Target, UDP-N-acetylbacillosamine N-acetyltransferase from Bacteroidota: MEKSLLLYGKGGHSVVLQDCAKRLGYSVVGFFDEQHPYVPTYLSTIPLLIAIGAPSIRKRVAEHCYAHSFMSLIHPSATVAENVEIGEGSVVLAGAVIQPGAKIGKHVIINANVTIDHDAIVKDYVTTYPGVYIGAGATVEDGVLIHSNAVIMRRVSIASFAEIEPASVLKA

Starting design, an 84-residue minibinder: SNGGNGDSPSPEFKRLMKEFKKVRADLEKKIVAKIASGEGEVPDIKATFAELKALFAALDAIDGDAVEPYRMPLVYLQEDIDAL

Modelled complex:
């Protein structure tokens, strides 16, 4: 069985996902983007991964791409605790750590060196930039965007589609 | 009954559509294998695509609305083949 995927998007995040896919033995066999729009009947048995960082855009693309299944990627250098569920379309990039009891939704970006501490809940379409810490028992609602090196303290809740400034610290 | 309105597609259209879908699946498999592992021969891929285009043209002449969902995949498959 050949490991193959399609990517939606050709920007900088797509370059990162292509490298991750290659390390896992996947071949990228096609692309969609603004110049090569989604076609539901093109390679429809090949899983799709959305390489778009902005949460609201990635959500709209996921809803539009109804005819393809989505896959997830976990970088070989990421440390993911046993039995952590990670939703379809989500990615866990180099050096990320996901602790026991954490729950990761669909189409989530867990970027390089991000830590998701134990029992944290990260809902669908969340984007984390590199170095983010999400504290134990925190809840990050769908579509939140968390910029580089932000610290989300334990048991903090972040409302849907909020945008968290780089290097900030959010407290309960 | 009152005649032809709402009749099923002709047996010829059904036969061509079945063959079209079969050739398309075969072509896609060949293209993916060539991209992923280098397996397969470009002339064979091109011949399979020529067959697929001939089937599409025949179907399009009978009922273009029924085959419209497959028009853009042919464009994309042409691009894939040109890049080989």
């Amino acid at each position: 069985m050949e490991k193959s995927l399609l990517l939606y998007g050709k920007g900088g995040h797509s370059v990162v996902l292509q490298d991750c896919a290659k390390r896992l033995g996947y071949s990228v066999v096609g692309f969609f983007d603004e110049q090569h729009p989604y076609v539901p009947t093109y390679l429809s048995t090949i899983p799709l991964l959305i390489a778009i960082g902005a949460p609201s855009i990635r959500k709209r693309v996921a809803e539009h791409c109804y005819a393809h299944s989505f896959m997830s990627l976990i970088h070989p250098s990421a440390t993911v605790a046993e039995n952590v569920e990670i939703g379809e379309g989500s990615v866990v990039l180099a050096g990320a750590v996901i602790q026991p009891g954490a729950k990761i939704g669909k189409h989530v970006i867990i970027n390089a060196n991000v830590t998701i501490d134990h029992d944290a809940i990260v809902k669908d379409y969340v984007t984390t930039y590199p170095g983010v810490y999400i504290g134990a028992g925190a809840t990050v609602e769908d579509g939140v965007l968390i910029h580089s090196n932000a610290v989300i303290m334990r048991r903090v809740s972040i409302a849907s589609f909020a945008e968290i400034e780089p290097a900030s610290v959010l407290k309960a | 009954s009152n005649g032809g309105n709402g009749d099923s597609p002709s047996p010829e259209f059904k036969r061509l559509m079945k063959e079209f879908k079969k050739v398309r699946a075969d072509l896609e498999k060949k293209i993916v294998a060539k991209i992923a592992s280098g397996e397969g021969e470009v002339p064979d891929i091109k011949a399979t695509f020529a067959e697929l285009k001939a089937l599409f043209a025949a179907l399009d002449a009978i009922d273009g609305d029924a085959v419209e969902p497959y028009r853009m995949p042919l464009v994309y498959l042409q691009e894939d083949i040109d890049a080989l």

The site lay in the target's loops, mainly the stretch from His36 to Leu43, with Val29 and Phe32 nearby. Helix 1 of the binder met target Val29, Thr41 and Leu43, while helix 3 ran past Phe32, His36, Pro37, Val39, Thr41 and Tyr42. All structures and binding effects here were computed rather than measured, and may not hold in an experiment. Each trial mutated the best design up to that point, called the reference, and was compared with it.

## Trial 1: position 73

The first trial put alanine in place of Pro73, a helix 3 residue that rested against target Val39 and Thr41. The variant was predicted to bind much more tightly and became the reference. Ala73 kept the contact with Thr41 and met Tyr42 instead of Val39. Removing proline may have relaxed the helix, with the small methyl group letting it sit close to the loop.

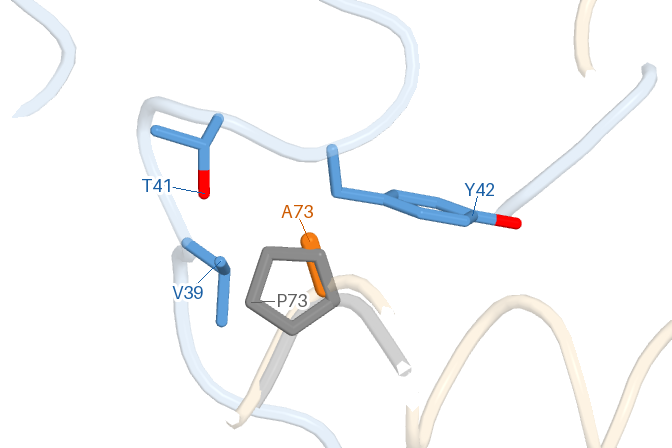
Alanine (orange) in place of binder Pro73 (gray), with target Val39, Thr41 and Tyr42 in blue. Only one of the repeated predictions is pictured each time, with dashes for its possible hydrogen bonds; some don't hold up in repeat predictions, and the text doesn't count them.

## Trial 2: position 32

In the reference, Val32 on helix 1 touched target Val29 and Ile46. With tyrosine in place of Val32, the design ranked far lower. The binder could no longer be placed reliably on the target, probably because the ring was too large for this aliphatic patch.

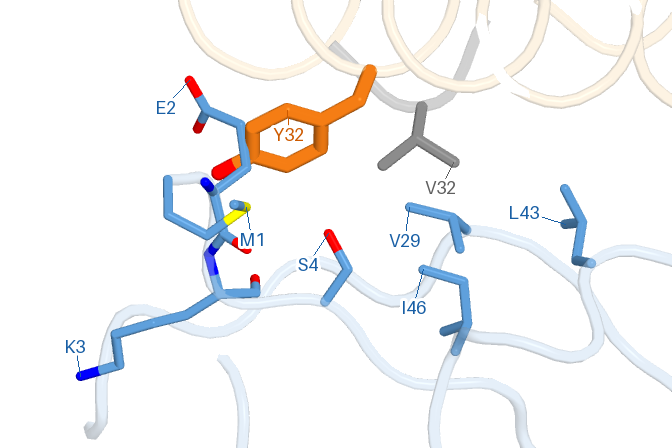
Tyrosine in place of Val32, overlaid on the reference complex near target Val29, Leu43 and Ile46.

## Trial 3: position 39

Serine went in place of Glu39, a binder loop residue close to the like charge of target Glu2. Predicted binding was essentially unchanged, and glutamate stayed. Ser39 made no lasting contact with the target, and any repulsion it relieved was presumably small.

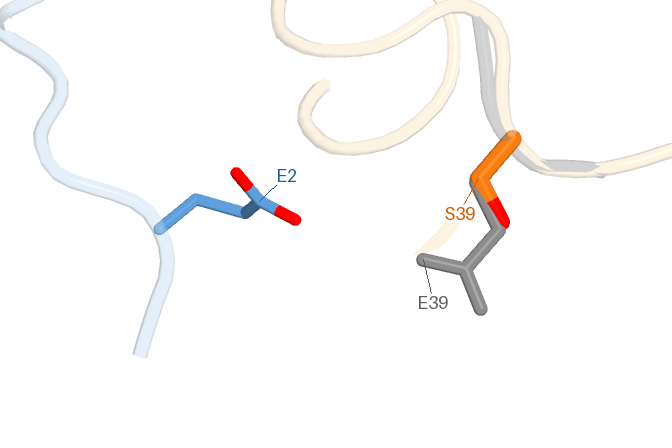
Serine in place of Glu39, with target Glu2.

## Trial 4: position 36

This trial put tyrosine in place of Ala36, which lay on helix 1 against target Glu2. The predicted effect was strongly negative. The ring reached target Lys3 and Ser27 as well as Glu2, but its bulk may have kept the helix from seating properly.

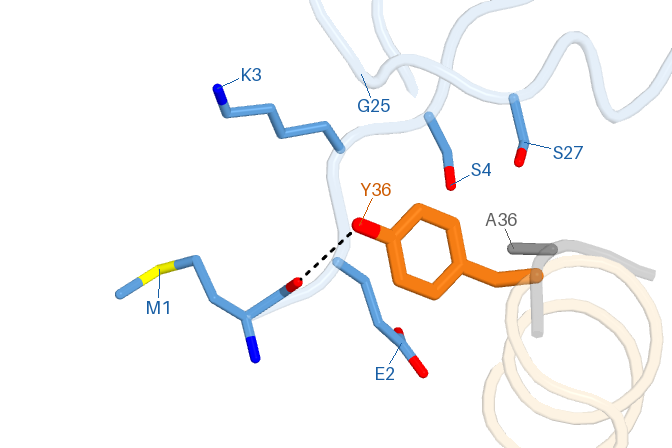
Tyrosine in place of Ala36, with target Glu2, Lys3 and Ser27.

## Trial 5: position 76

Tyr76 on helix 3 contacted target Phe32, His36, Val39 and Tyr42 and hydrogen-bonded to the backbone of Pro37. Isoleucine in place of Tyr76 was computed to be highly unfavorable. It reached only Val39 and Tyr42, and binder Ala36 also lost touch with target Glu2. A short aliphatic group apparently could not stand in for the ring and its hydroxyl.

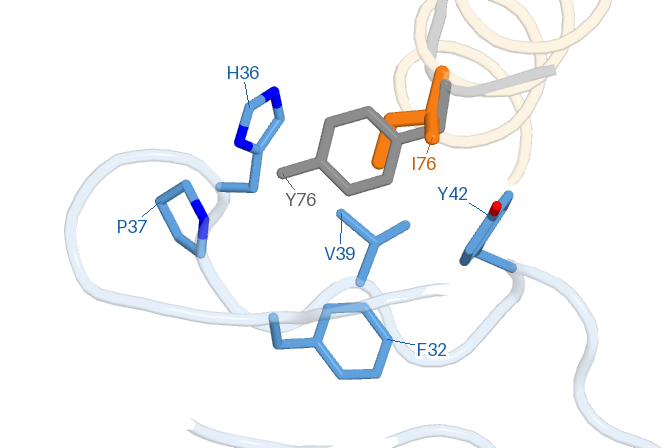
Isoleucine in place of Tyr76, with target Phe32, His36, Pro37, Val39 and Tyr42.

## Trial 6: position 73

Threonine was tried in place of Ala73, whose methyl group sat against target Thr41 and Tyr42. The variant was predicted to bind much more weakly. Thr73 kept that packing and added hydrogen bonds to the backbone of both residues and the side chain of Thr41, so the contacts did not explain the loss. A beta-branched residue may have suited the helix poorly or crowded the loop.

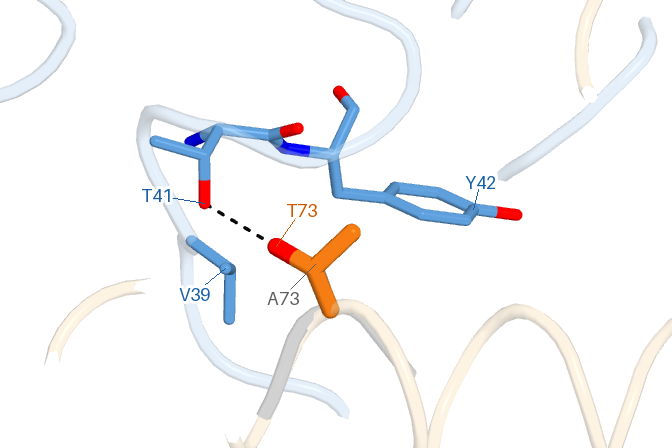
Threonine in place of Ala73, with target Val39, Thr41 and Tyr42.

## Trial 7: position 32

Isoleucine in place of Val32 added one carbon to the side chain facing target Val29 and Ile46. The design ranked lower. Ile32 met Leu43 and Ile46 but no longer Val29, and binder Glu28 lost a hydrogen bond to the backbone of target Leu43. Even this small addition seemed to shift helix 1.

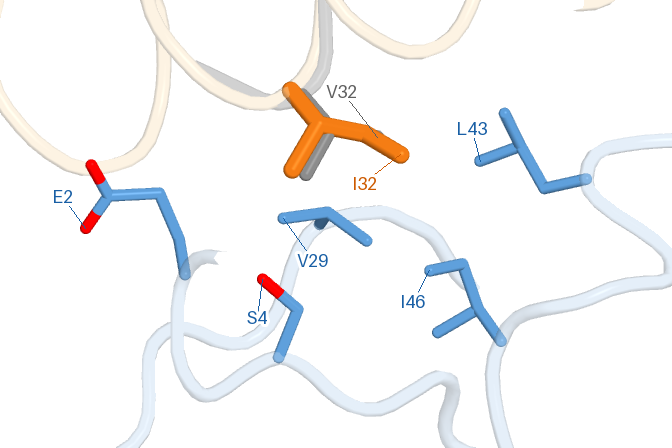
Isoleucine in place of Val32, with target Val29, Leu43 and Ile46.

## Trial 8: position 76

Leucine went in place of Tyr76, the ring spanning target Phe32, His36, Pro37, Val39 and Tyr42. The predicted effect was negative, though less so than for isoleucine. Leu76 likewise retained only Val39 and Tyr42, again suggesting that tyrosine's reach, its hydrogen bond or both mattered.

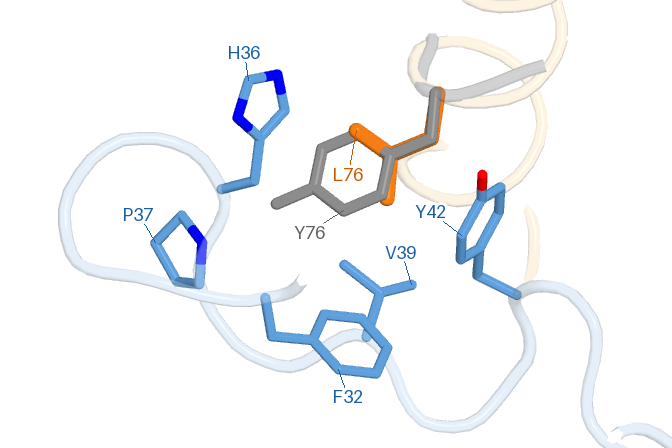
Leucine in place of Tyr76, with target Phe32, His36, Pro37, Val39 and Tyr42.

## Trial 9: position 69

Pro69 on helix 3 hydrogen-bonded through its backbone to target Thr41. Lysine in place of Pro69 was computed to be unfavorable. Lys69 kept the bond and also leaned against Thr41, leaving no obvious cause among the contacts. Proline's rigidity may have helped shape this part of the binder.

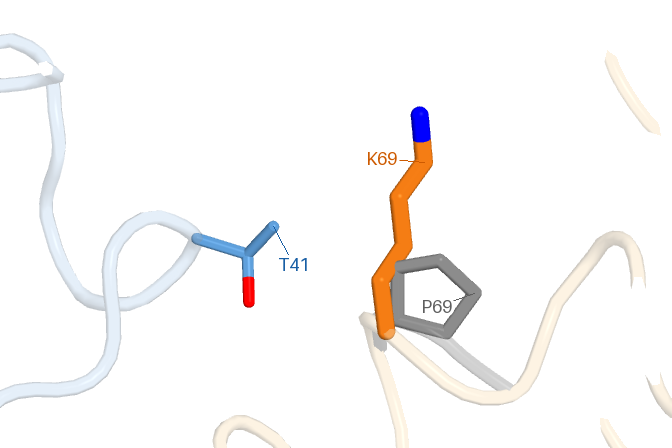
Lysine in place of Pro69, with target Thr41.

## Trial 10: position 28

Glu28 on helix 1 lay against target Leu43 and hydrogen-bonded to its backbone. With glycine in place of Glu28, the binder was predicted to bind far more weakly. No dependable binding arrangement emerged. Losing the side chain probably removed an anchor, and glycine may also have loosened the helix.

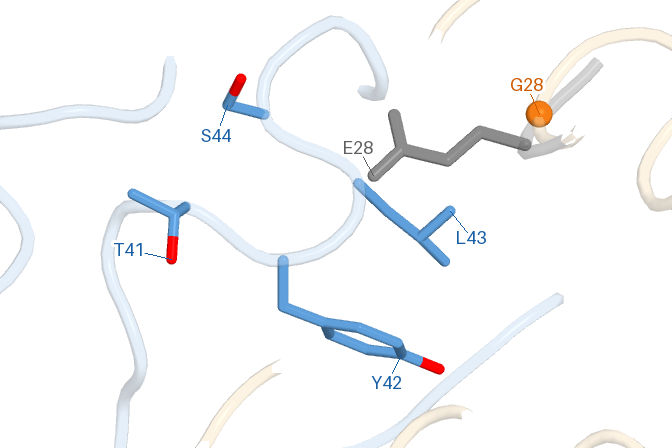
Glycine in place of Glu28, overlaid on the reference complex near target Thr41 to Ser44.

## Trial 11: position 24

Lysine was tried in place of Arg24, a helix 1 residue hydrogen-bonded to the backbone of target Thr41. The variant ranked higher and became the reference, now carrying Lys24 and Ala73. Lysine kept the positive charge and the same bond, so the contacts left the gain unexplained. Its smaller tip may have fitted the loop more easily.

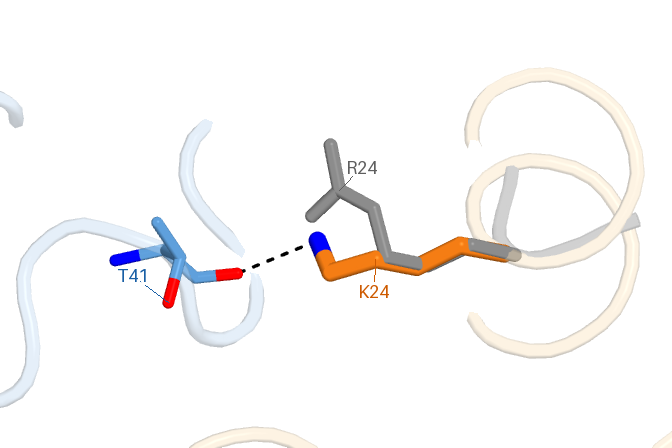
Lysine in place of Arg24, with target Thr41.

## Trial 12: position 28

Leucine in place of Glu28 put a nonpolar group where glutamate had touched target Leu43 and bonded to its backbone. The mutation was computed to be very unfavorable. The binder's position became uncertain, suggesting that hydrophobic bulk could not replace the hydrogen bond.

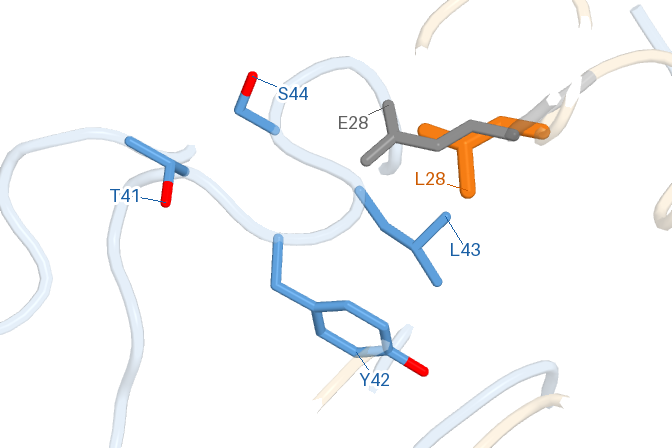
Leucine in place of Glu28, overlaid on the reference complex near target Thr41 to Ser44.

## Trial 13: position 28

Glutamine in place of Glu28 kept the length of the side chain bonded to target Leu43 while removing its charge. This design ranked far lower. It too lacked a well-defined placement. Given the similar shapes, the carboxylate itself probably mattered, perhaps as a stronger acceptor for the backbone NH.

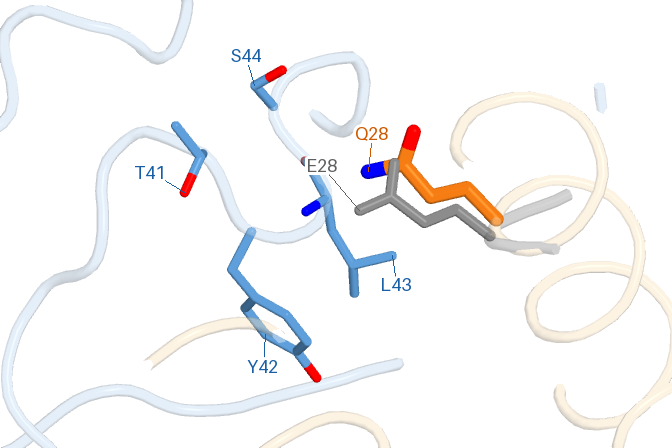
Glutamine in place of Glu28, overlaid on the reference complex near target Thr41 to Ser44.

## Trial 14: position 32

Tryptophan went in place of Val32, opposite target Val29 and Ile46. The predicted effect was large and negative. Trp32 touched target Met1 and Val29 but not Ile46, and binder Ile35 lost its contact with Val29. The indole may have wedged helix 1 away from the patch.

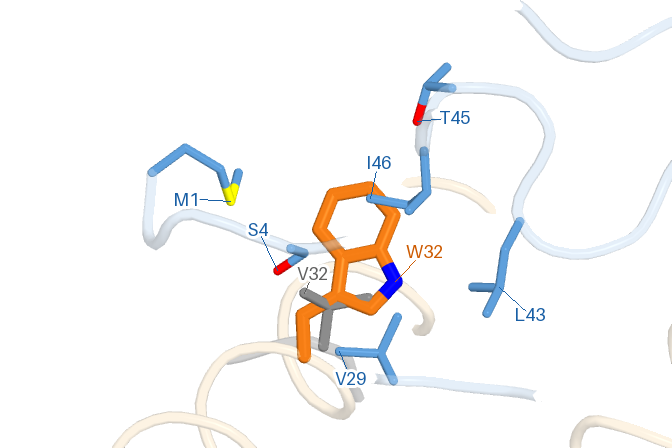
Tryptophan in place of Val32, with target Met1, Val29 and Ile46.

## Trial 15: position 80

Asp80 on helix 3 sat against target Tyr42 and hydrogen-bonded to it. With alanine in place of Asp80, the design was predicted to bind more tightly, and the mutation joined Lys24 and Ala73 in the reference. Ala80 only grazed Tyr42, so new contacts did not account for the gain. Alanine's preference for helices, or the removal of a partly buried charge, may have outweighed the lost bond.

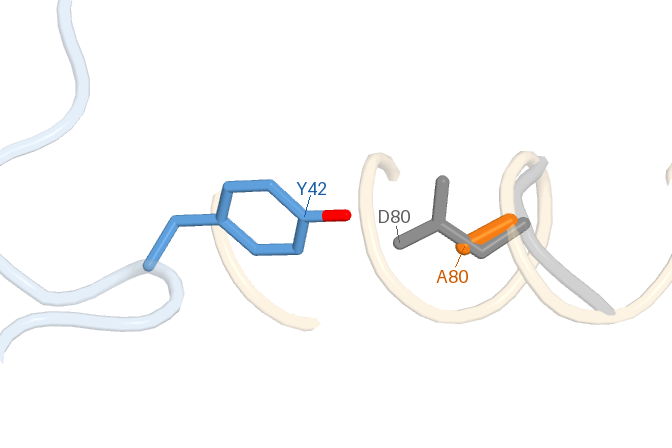
Alanine in place of Asp80, with target Tyr42.

## Trial 16: position 33

Serine was tried in place of Ala33, a helix 1 residue in marginal contact with target Glu2. The predicted effect was neutral, and the mutation was not kept. Ser33 remained just as peripheral. Binder Ser37 gained a hydrogen bond to Glu2, which apparently added little at this edge of the site.

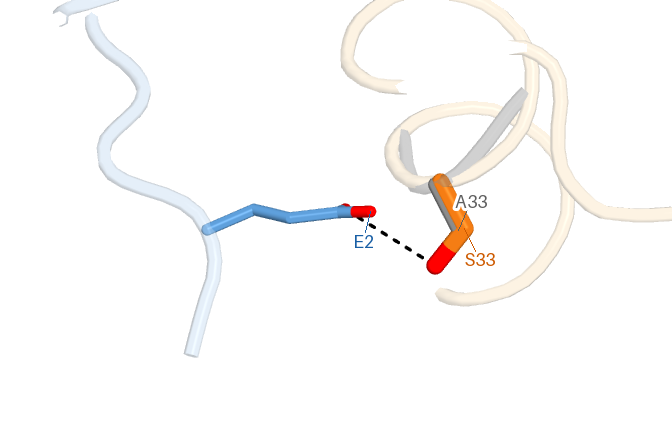
Serine in place of Ala33, with target Glu2.

## Trial 17: position 32

Tryptophan in place of Val32 was tested on the reference carrying Ala80, where valine still met target Val29 and Ile46. The variant was predicted to bind much more weakly. This time Trp32 kept both partners and added target Met1, which pointed to a poor fit of the large ring more than to any missing contact.

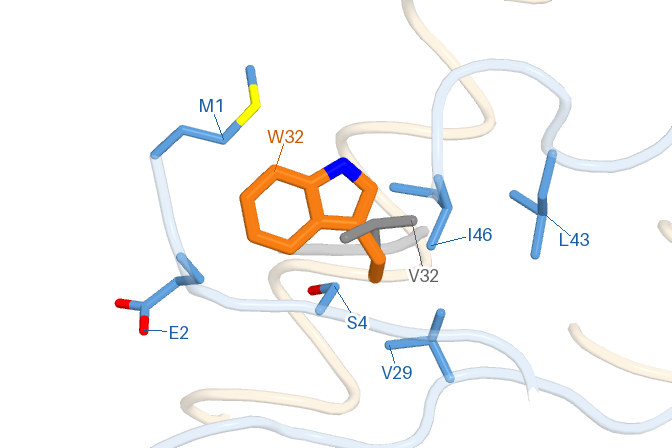
Tryptophan in place of Val32, with target Met1, Val29, Leu43 and Ile46.

## Trial 18: position 28

The same reference received glycine in place of Glu28, which still touched target Leu43 and bonded to its backbone. The design ranked far lower. The binder was modelled in a different orientation, with Gly28 only brushing target Glu34 and Pro37. This supported the idea that glutamate helped hold the binder in register.

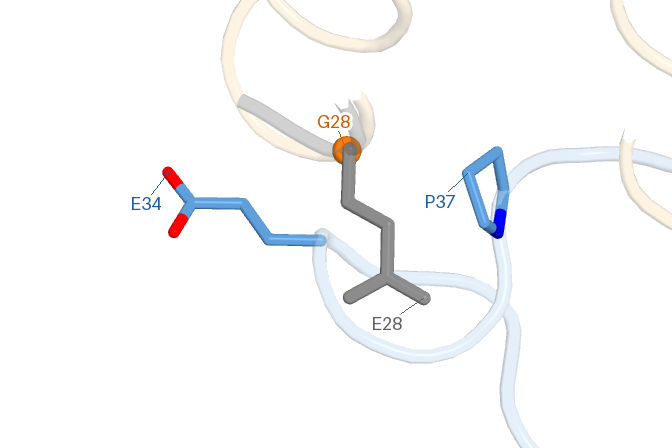
Glycine in place of Glu28, with the reference binder overlaid on the variant's pose near target Glu34 and Pro37.

## Final design

The best design had lysine in place of Arg24, alanine in place of Pro73 and alanine in place of Asp80. It ranked far higher than the start, and its interface was predicted with confidence.

Final sequence: SNGGNGDSPSPEFKRLMKEFKKVKADLEKKIVAKIASGEGEVPDIKATFAELKALFAALDAIDGDAVEPYRMALVYLQEAIDAL

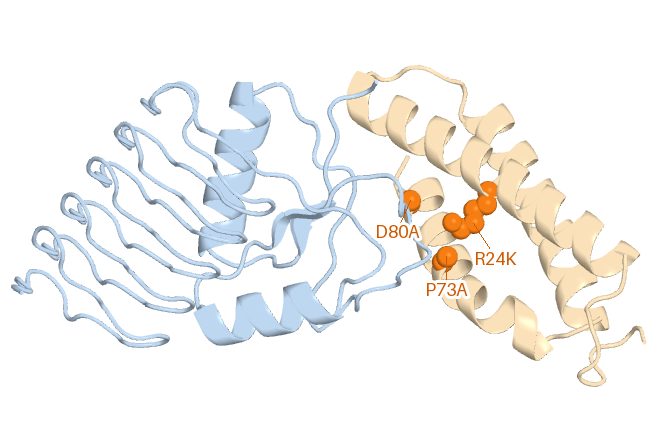
The final complex, with the target pale blue, the binder pale orange and the side chains that differ from the start as orange spheres.

## What the predictions favored

On helix 1, the predictions favored glutamate at position 28, bonded to the backbone of target Leu43, and a compact valine at 32 against target Val29 and Ile46. Glycine, leucine and even glutamine at 28 ranked far lower, and every larger residue tried at 32 was unfavorable. Lysine was preferred to arginine at 24, facing the backbone of target Thr41, and alanine to tyrosine at 36.

On helix 3, they favored tyrosine at 76, with its broad packing and its bond to the backbone of target Pro37, over either branched aliphatic residue. Alanine did best at 73 and 80, beside target Tyr42. Proline depended on position, ranking above lysine at 69 but far below alanine at 73. Binder Ile35, Tyr70, Met72 and Leu77 supplied further packing and Glu79 bonded to target His36, though none of these was varied.

The changes to avoid, by these predictions, were removing the carboxylate at 28 or the tyrosine at 76, and adding bulk at 32, 36 or 73. Extra contacts or hydrogen bonds alone were a poor guide to which design ranked higher.